# Side-chain replacements in a minibinder for a Serendipita ADF-H domain

## The sequences and the site

The target, an ADF-H domain-containing protein from Serendipita, is modelled with this sequence: MARPYSLSHEQIIDKSCLQATIALIPKDIEAVLRGFRMSSPPTILYVDRKSSSTPTVKLDTNVLDEDEDFSIEALAANLPTAPRVIVLPYKPKGEDFPKIILIDWIPNGCETGSSMLHVGTLPAIERLARNPKVIQITDADELTEETLNAKLRRF

The starting design is a 72-residue minibinder: GLELIMEFLDMLQMIFDYLMKVKKEVDEASGGERKQAEENYRKHVKDYAWFIPQEYRKLQRELREEARRKGQ

In silico complex, binder last:
């Protein structure tokens, strides 16, 4: 029947929520996602399952240094072996303007419980961010400008 | 062994329970909200349909490694 990682009755059966979610998305994070625009800084989210019995989406402020220029290389060098959702404006090579993309970072070797919660939370985050292009990365070697541009091509 | 298999089955149960709740929201939605709920359900199913085989392969590797250690 229920297991140690099962969701609480309140988390899943909250009938005031039209869209079920496996993790709580705090109002301040919801606002960041809904208001995300071309001028927004890269935003990195994860599901925290350690701080309370209710898995909760949180900002990861340790991956990127605010004092340094952002680059995909810096992101790739600093991402942990743990699932992350990265929302950022990204200008593909050969295009005039950035578009908002979501990098679904789920590298090999992630702890299963965290990965399960991440996968179940993605749809809500995608919808809040107004359904950006999603690029899944499962191998750290793949997080490169070349890969992102290849996946952003329509052919 | 058995412990690894039980953890995997626990995960599957949690995923199934969650997907049933998402499906219930489709059944309860009306009008334009129903289309969005159906798309949300399909997305969850698609994501977990990718995820579960990945975790099964991880389980297979863990079981082989456990057996190798015990066979030494």
């Amino acid at each position: 029947m229920a297991r140690p990682y099962s969701l609480s009755h309140e988390q899943i059966i909250d009938k005031s929520c039209l869209q079920a979610t496996i993790a709580l998305i705090p109002k301040d994070i919801e606002a960041v996602l809904r208001g995300f625009r071309m001028s927004s800084p890269p935003t990195i989210l994860y599901v925290d399952r350690k701080s309370s019995s209710t898995p909760t989406v949180k900002l990861d402020t340790n991956v990127l240094d605010e004092d340094e220029d952002f680059s995909i290389e810096a992101l790739a060098a600093n991402l942990p072996t743990a699932p992350r959702v990265i929302v950022l404006p990204y200008k593909p090579k050969g295009e005039d303007f950035p578009k908002i993309i979501l990098i679904d970072w789920i590298p090999n070797g992630c702890e299963t419980g965290s990965s399960m919660l991440h996968v179940g939370t993605l749809p809500a985050i995608e919808r809040l961010a107004r359904n950006p292009k999603v690029i899944q990365i499962t191998d750290a070697d793949e997080l490169t400008e070349e890969t992102l541009n290849a996946k952003l091509r329509r052919f | 062994g058995l412990e690894l298999i039980m953890e995997f089955l626990d995960m599957l149960q949690m995923i199934f329970d969650y997907l049933m709740k998402v499906k219930k929201e489709v059944d309860e939605a009306s009008g334009g909200e129903r289309k969005q709920a159906e798309e949300n359900y399909r997305k969850h199913v698609k994501d977990y349909a990718w995820f579960i085989p990945q975790e099964y392969r991880k389980l297979q590797r863990e079981l082989r490694e456990e057996a190798r250690r015990k066979g030494q």

The site centres on a helical stretch of the target running from T112 to R127, where M116, V119, G120 and P123 offer a largely nonpolar surface. Target loops around T21 and I106 flank it, as does the strand residue Q136. The binder approaches with two helices, the first presenting M11, M14, I15 and Y18, and the second a face extending from Q36 to K58.

All structures and outcomes described here are computational predictions, and no binding has been measured. Each round makes one or two replacements in the parent sequence, the best design up to that point, and is judged against it.

## Round 1: M14F

Introduced into the binder, M14F gives a predicted affinity that is severely compromised. Binder M14, on the first helix, packs against target Y5 and M116, whereas the variant cannot be placed reliably on the target. A rigid ring may fit poorly where a flexible methionine sits, at least in this sequence background. The parent sequence is kept.

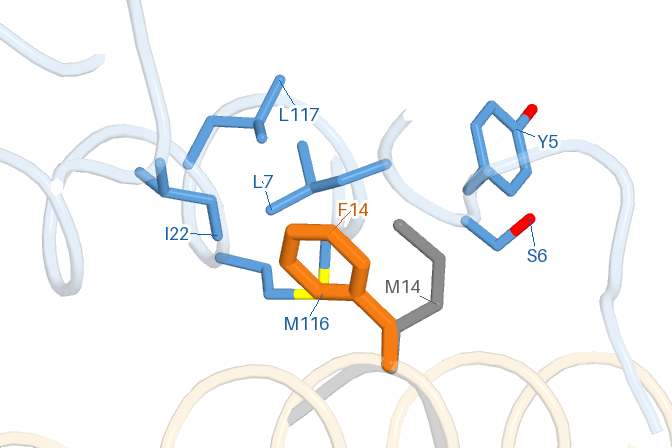
M14F overlaid on the parent pose near target Y5, I22, M116 and L117, with the old side chain in gray, the new one in orange and target residues in blue. In every panel, a dashed line is a polar contact in that particular model; only those that persist from model to model count as bonds in the text.

## Round 2: Y18F

With Y18F, the modelled complex seems more tightly bound. Binder Y18, on the first helix, packs against target T21 and I22 and hydrogen-bonds to the backbone of I22 and G120. Phenylalanine gives up those bonds but extends the packing to target A20. A buried hydroxyl must repay the cost of leaving water, and this one perhaps does not. Elsewhere, binder Q36 and H44 lose contacts, while binder D47 no longer lies close to the like charge of target E126, which may also help. Y18F is carried forward.

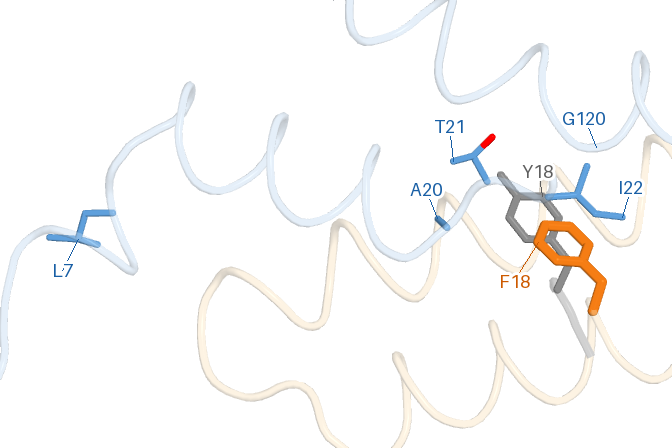
Y18F beside target A20, T21, I22 and G120.

## Round 3: M14F and Q54R

Together, M14F and Q54R are predicted to stabilize the complex with the target. The pose shifts, and binder F14 packs against target L117 as well as the M116 that methionine touches. On the second helix, Q54 has no lasting contact, but R54 lies against target I106 and hydrogen-bonds to the backbone of I106 and P107. Arginine's long reach and multiple donors suit such exposed loop carbonyls.

The different fate of M14F here and in round 1 suggests that it depends on F18, R54 or both, and the gain cannot be assigned to either new residue alone. Both enter the parent sequence.

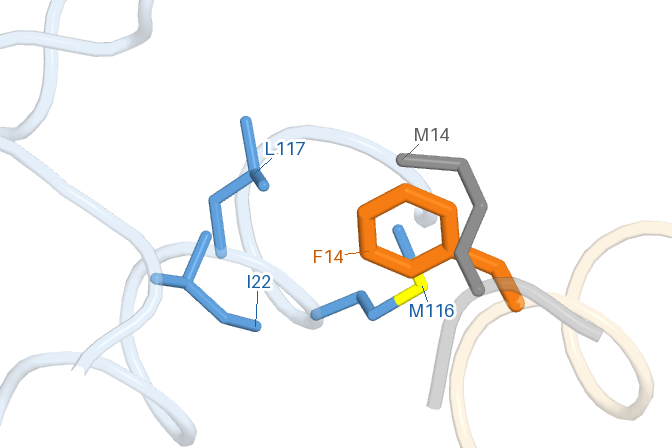
M14F beside target I22, M116 and L117.

## Round 4: H44N and Y48F

In silico, the affinity of the H44N and Y48F variant is on par with that of the parent sequence. On the second helix, binder H44 hydrogen-bonds to the backbone of target A20 and packs against G120 and P123; the smaller asparagine only grazes them. F48 keeps the tyrosine's packing on target V119 and G120 without its bonds to the M116 and G120 backbone. The ring therefore appears to matter more than the hydroxyl, although the two replacements could offset each other. Neither is retained.

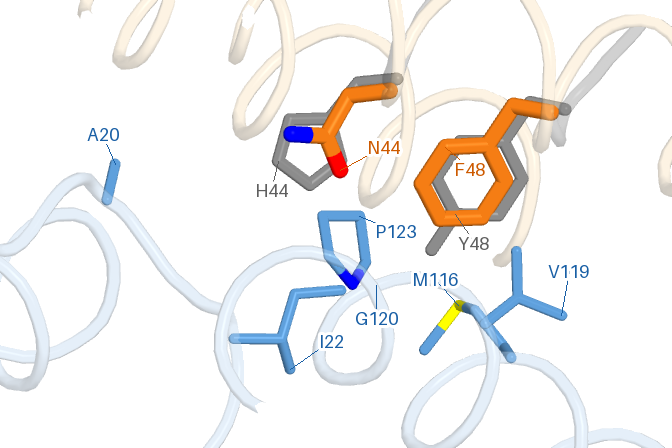
H44N and Y48F near target A20, M116, V119, G120 and P123.

## Round 5: K21S and F51D

Assessed computationally, K21S with F51D looks like a major setback, and no dependable binding mode emerges. Binder K21, on the first helix, has no persistent target contact in the parent sequence, while F51, on the second, covers target S115, M116 and V119. Placing a carboxylate against this mostly nonpolar patch is the likelier cause, though the pairing leaves that unproven. Both are discarded.

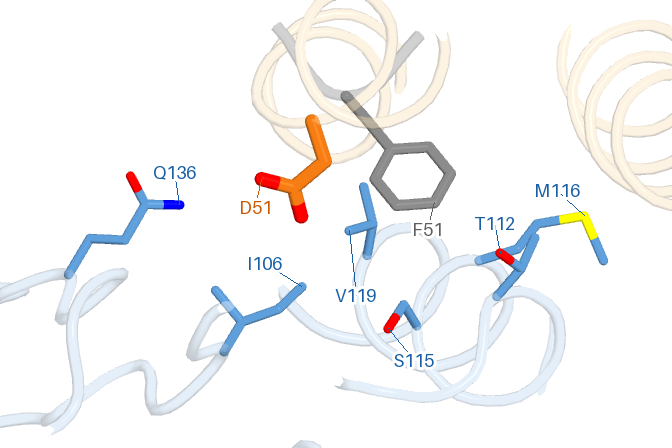
F51D overlaid on the parent pose near target S115, M116 and V119.

## Round 6: I15F and E55T

The effect of I15F with E55T is to lower predicted affinity sharply. In the parent sequence, binder I15 packs against target M116 from the first helix, and E55 both touches and hydrogen-bonds to target T112 from the second. The variant's position on the target is too uncertain to interpret. The ring may crowd M116, or the short, β-branched threonine may fail to reach T112 and weaken its own helix. The parent sequence stands.

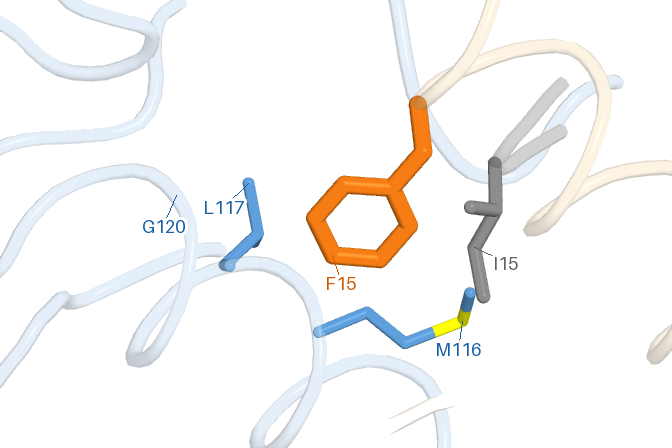
I15F near target M116, L117 and G120.

## Round 7: Y48D

Y48D, introduced alone, leaves the predicted affinity badly compromised, with no credible docked arrangement. Binder Y48 lies over target V119 and G120, where glycine's lack of a side chain lets a ring approach the helix backbone. Aspartate presumably removes that cover and buries an unpartnered charge. Since phenylalanine is tolerated in round 4, nonpolar bulk seems the essential property. Y48 stays.

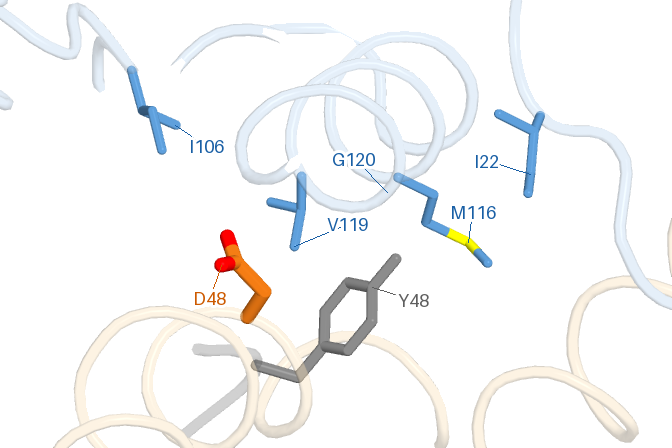
Y48D near target M116, V119 and G120.

## Round 8: K21L

With K21L, the complex seems just as tightly bound in the model. Leucine packs against target I13, where the binder's lysine has no stable partner, but binder F14 loses contact with target L117. Position 21 appears peripheral, which also supports F51D as the main problem in round 5. The replacement is not adopted.

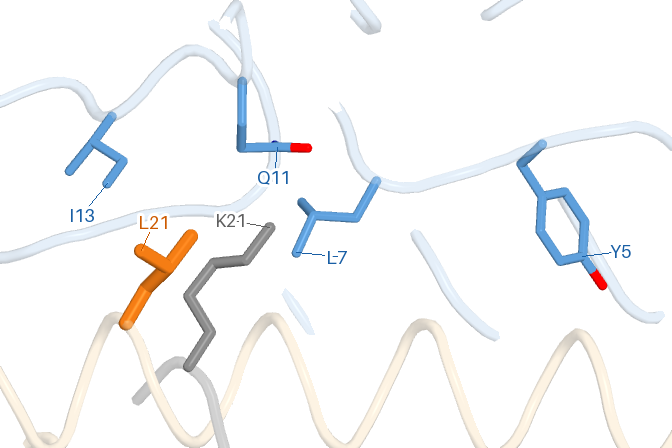
K21L near target Y5, L7, Q11 and I13.

## Round 9: W50Y and R54Y

The computed outcome of W50Y with R54Y is a strongly destabilized complex. Binder W50, on the second helix, spans target I106, Q136 and T138, but the smaller tyrosine holds none of these contacts. Y54 merely brushes target N108, forfeiting the arginine's backbone bonds. The pose shifts, and although binder M11 and F51 find new partners, the salt bridge from binder K43 to target E126 disappears. The two replaced residues plausibly anchor this edge together, and both are kept as they were.

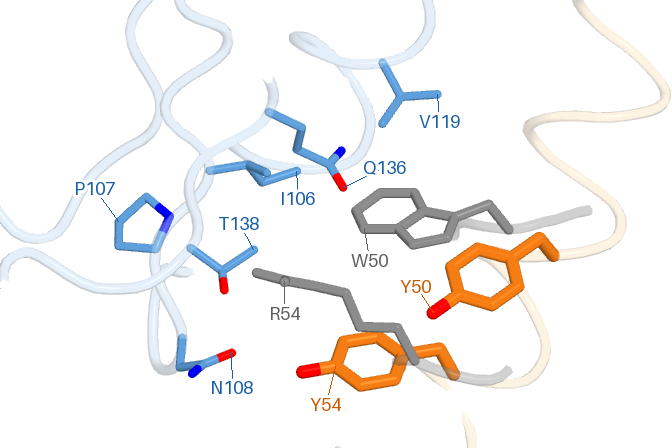
W50Y and R54Y near target I106, P107, N108, Q136 and T138.

## Round 10: Q36L and D47Y

In silico, the affinity of the Q36L and D47Y variant improves over that of the parent sequence. Both positions lie on the binder's second helix. Residue 36 remains marginal, skimming target Q19 before and L18 afterwards. D47 scarcely reaches target V119 and P123, whereas Y47 packs against L122, P123 and E126 and hydrogen-bonds to E126. Binder E25 and N40 also gain contacts with the target loop at L18, while binder F14, H44 and R54 shed some packing.

Exchanging an acid near a glutamate for a ring bearing a hydrogen-bond donor is the more persuasive explanation, but neither replacement is tested alone. Both are carried forward.

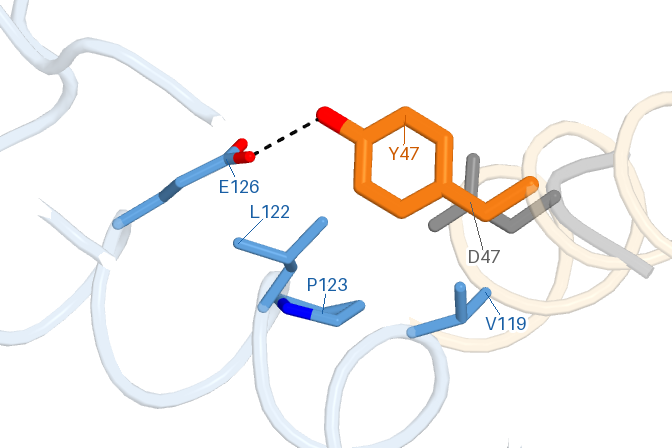
D47Y beside target V119, L122, P123 and E126.

## Round 11: F51L and R54S

Evaluated in the model, F51L with R54S looks like a loss of affinity. Binder L51 meets the same target residues as phenylalanine, S115, M116 and V119, though it may cover them less fully. S54 makes no sustained contact, so the bonds to the target I106 and P107 backbone vanish. The contacts point more clearly to position 54, without clearing position 51. Neither replacement is kept.

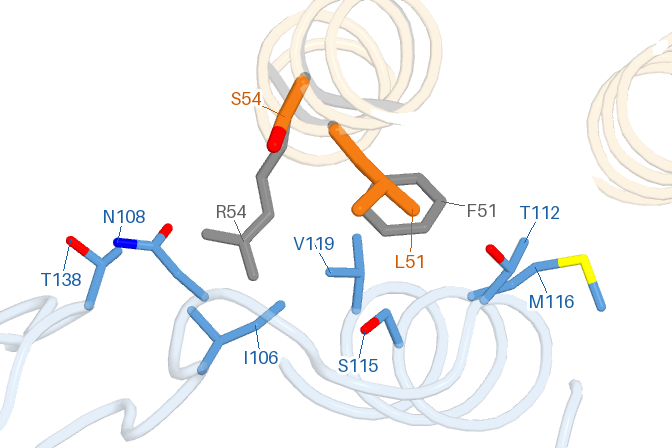
F51L and R54S near target I106, N108, S115, M116 and V119.

## Round 12: F14L and R54F

F14L combined with R54F lowers the predicted affinity. Binder F14 now packs against target I22 and M116; leucine keeps M116 and exchanges I22 for Y5. F54 rests on target T138, but its side chain cannot donate hydrogen bonds to the loop. Binder N40 and H44 gain bonds to the target backbone as E25 loses contacts with target L18 and Q19. The added packing at position 54 may be a poor substitute for arginine's bonds, though L14 could contribute. The parent sequence is unchanged.

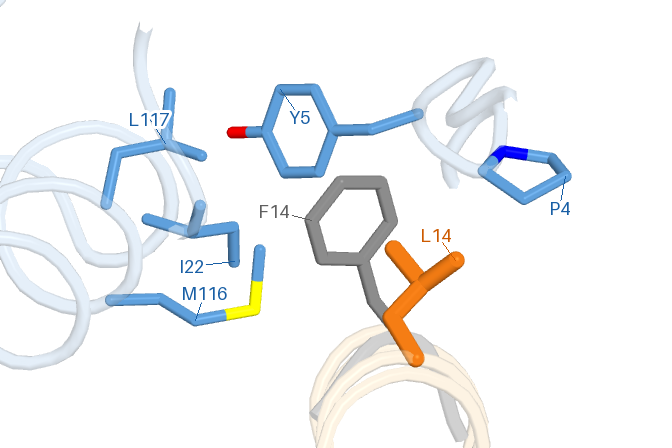
F14L near target Y5, I22, M116 and L117.

## Round 13: E25L and R54L

Placed in the binder, E25L and R54L give a computed affinity that is compromised. Binder E25, on the first helix, packs against target L18 and A20 and hydrogen-bonds to the backbone of Q19 and A20. Leucine retains only the A20 packing, and L54 finds no regular partner. Each replacement removes polar links to a target loop, which new contacts from binder V22, N40 and H44 apparently cannot make good. Both are set aside.

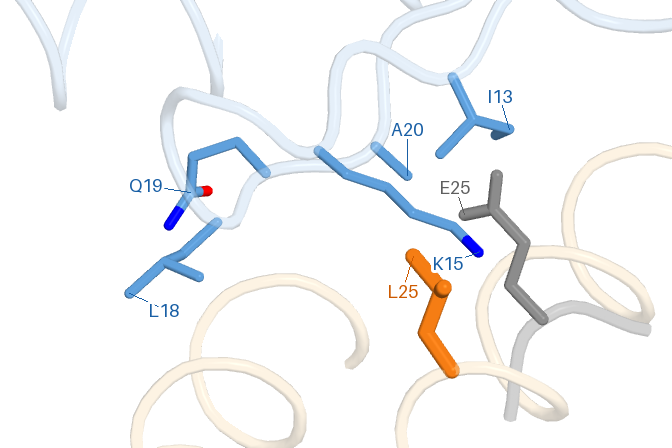
E25L near target L18, Q19 and A20.

## Round 14: A37E and Y47P

With A37E and Y47P, the predicted complex seems far more loosely bound, and its geometry is unresolved. Binder A37, on the second helix, has only a glancing contact with target L18. Proline at position 47 removes the ring that engages target L122, P123 and E126 and, lacking an amide hydrogen, probably distorts the binder helix. It is the likelier culprit, although A37E is not examined separately. Neither is retained.

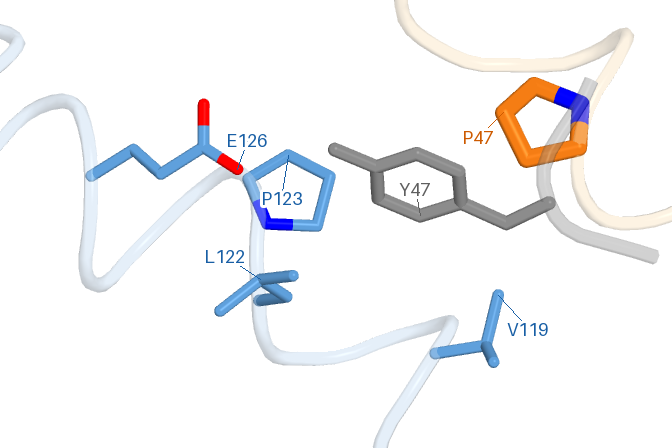
Y47P near target V119, L122, P123 and E126.

## Round 15: H44N and Y48F

Applied to the current parent sequence, H44N and Y48F are predicted to leave the stability of the complex essentially unchanged. Binder H44 here packs only against target P123, a contact that asparagine loosens. F48 again preserves the packing on target V119 and G120 without the backbone bonds. Binder N40 moves from target L18 towards Q19 and A20, and binder K43 gains a bond to target N131. The agreement with round 4 suggests that the hydroxyl is dispensable, at least alongside N44. The pair is not adopted.

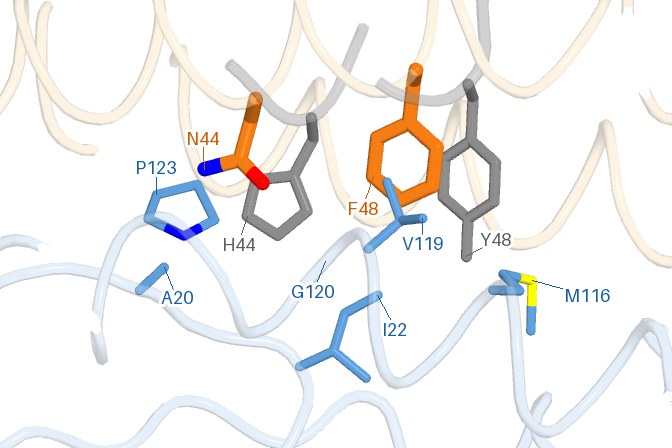
H44N and Y48F beside target A20, M116, V119, G120 and P123.

## Round 16: V22A and R54K

In silico, the affinity of the V22A and R54K variant declines relative to the parent sequence. Binder residue 22, on the first helix, makes only slight contact with target A20 in either form. K54 keeps the positive charge but forms no durable contact with the target I106 and P107 backbone. This suggests that the guanidinium group's reach and bonding geometry matter more than charge alone, although V22A and rearranged contacts near target L18 may contribute. The parent sequence is retained.

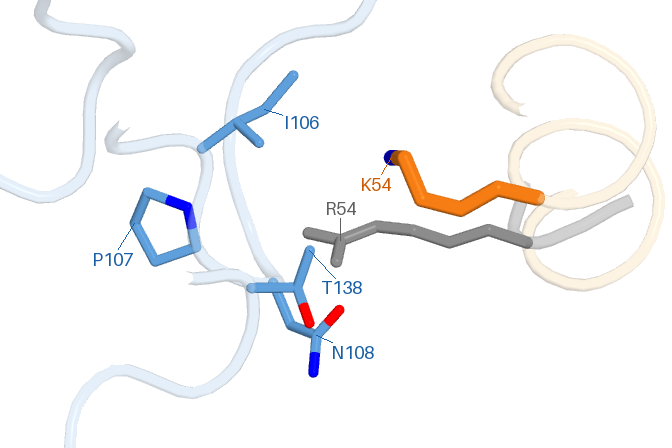
R54K near target I106, P107, N108 and T138.

## Round 17: M11F

Examined computationally, M11F appears neutral for affinity. Binder M11, on the first helix, packs against target T112 and M116, and phenylalanine adds G113. Binder L36 and H44 also gain contacts, so the contacts alone do not explain the absence of improvement. M11 is kept.

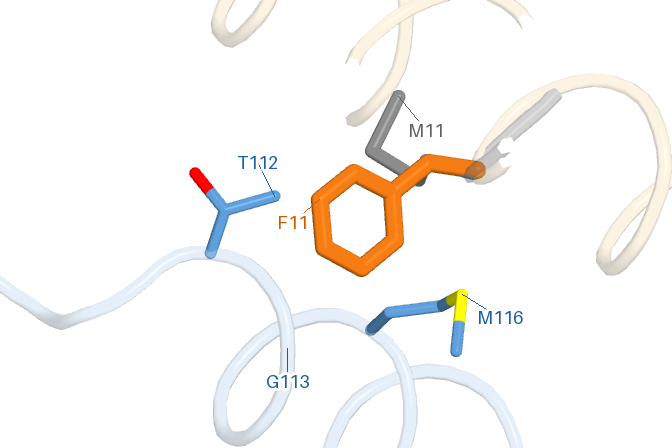
M11F beside target T112, G113 and M116.

## The resulting design

The best design is that of round 10, carrying M14F, Y18F, Q36L, D47Y and Q54R. It is predicted to bind far better than the starting design, and its interface is modelled with confidence.

Its sequence is: GLELIMEFLDMLQFIFDFLMKVKKEVDEASGGERKLAEENYRKHVKYYAWFIPREYRKLQRELREEARRKGQ

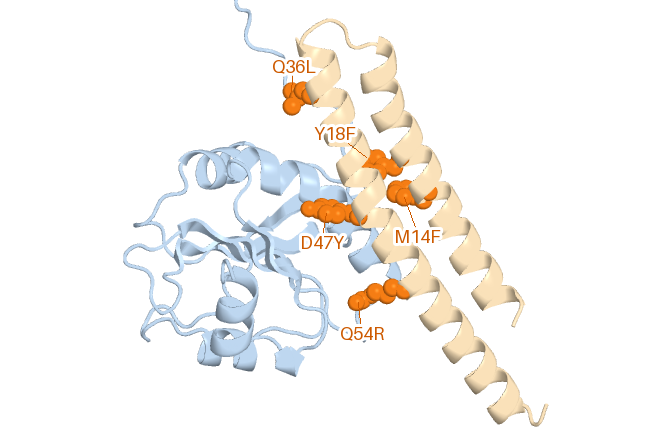
The final complex, with the target in pale blue, the binder in pale orange and the side chains that differ from the start as orange spheres.

## What the target wants from a binder

The predictions favor a nonpolar core over target M116, V119 and G120, built from binder M11, F14, I15, Y48 and F51. Position 11 accepts methionine or phenylalanine, and position 48 appears to accept tyrosine or phenylalanine. Beside target T21 and I22, binder position 18 does better without a hydroxyl, while F14 succeeds only in the company of F18 and R54.

Around this core, the favored design places binder W50 against target I106, Q136 and T138, and R54 against the backbone of target I106 and P107. Every variant that gives up this arginine fares worse, though each also carries another replacement. Binder Y47 and K43 engage target P123 and E126, binder E55 and K58 bond to target T112, and binder E25 holds the target loop at Q19 and A20. Binder positions 21 and 44 seem more permissive.

The predictions argue against acidic residues at binder position 48 and probably 51, proline within the second helix, and the pairing of I15F with E55T. They also caution against trading polar links to the target's loops for nonpolar side chains, since additional packing does not by itself bring higher predicted affinity.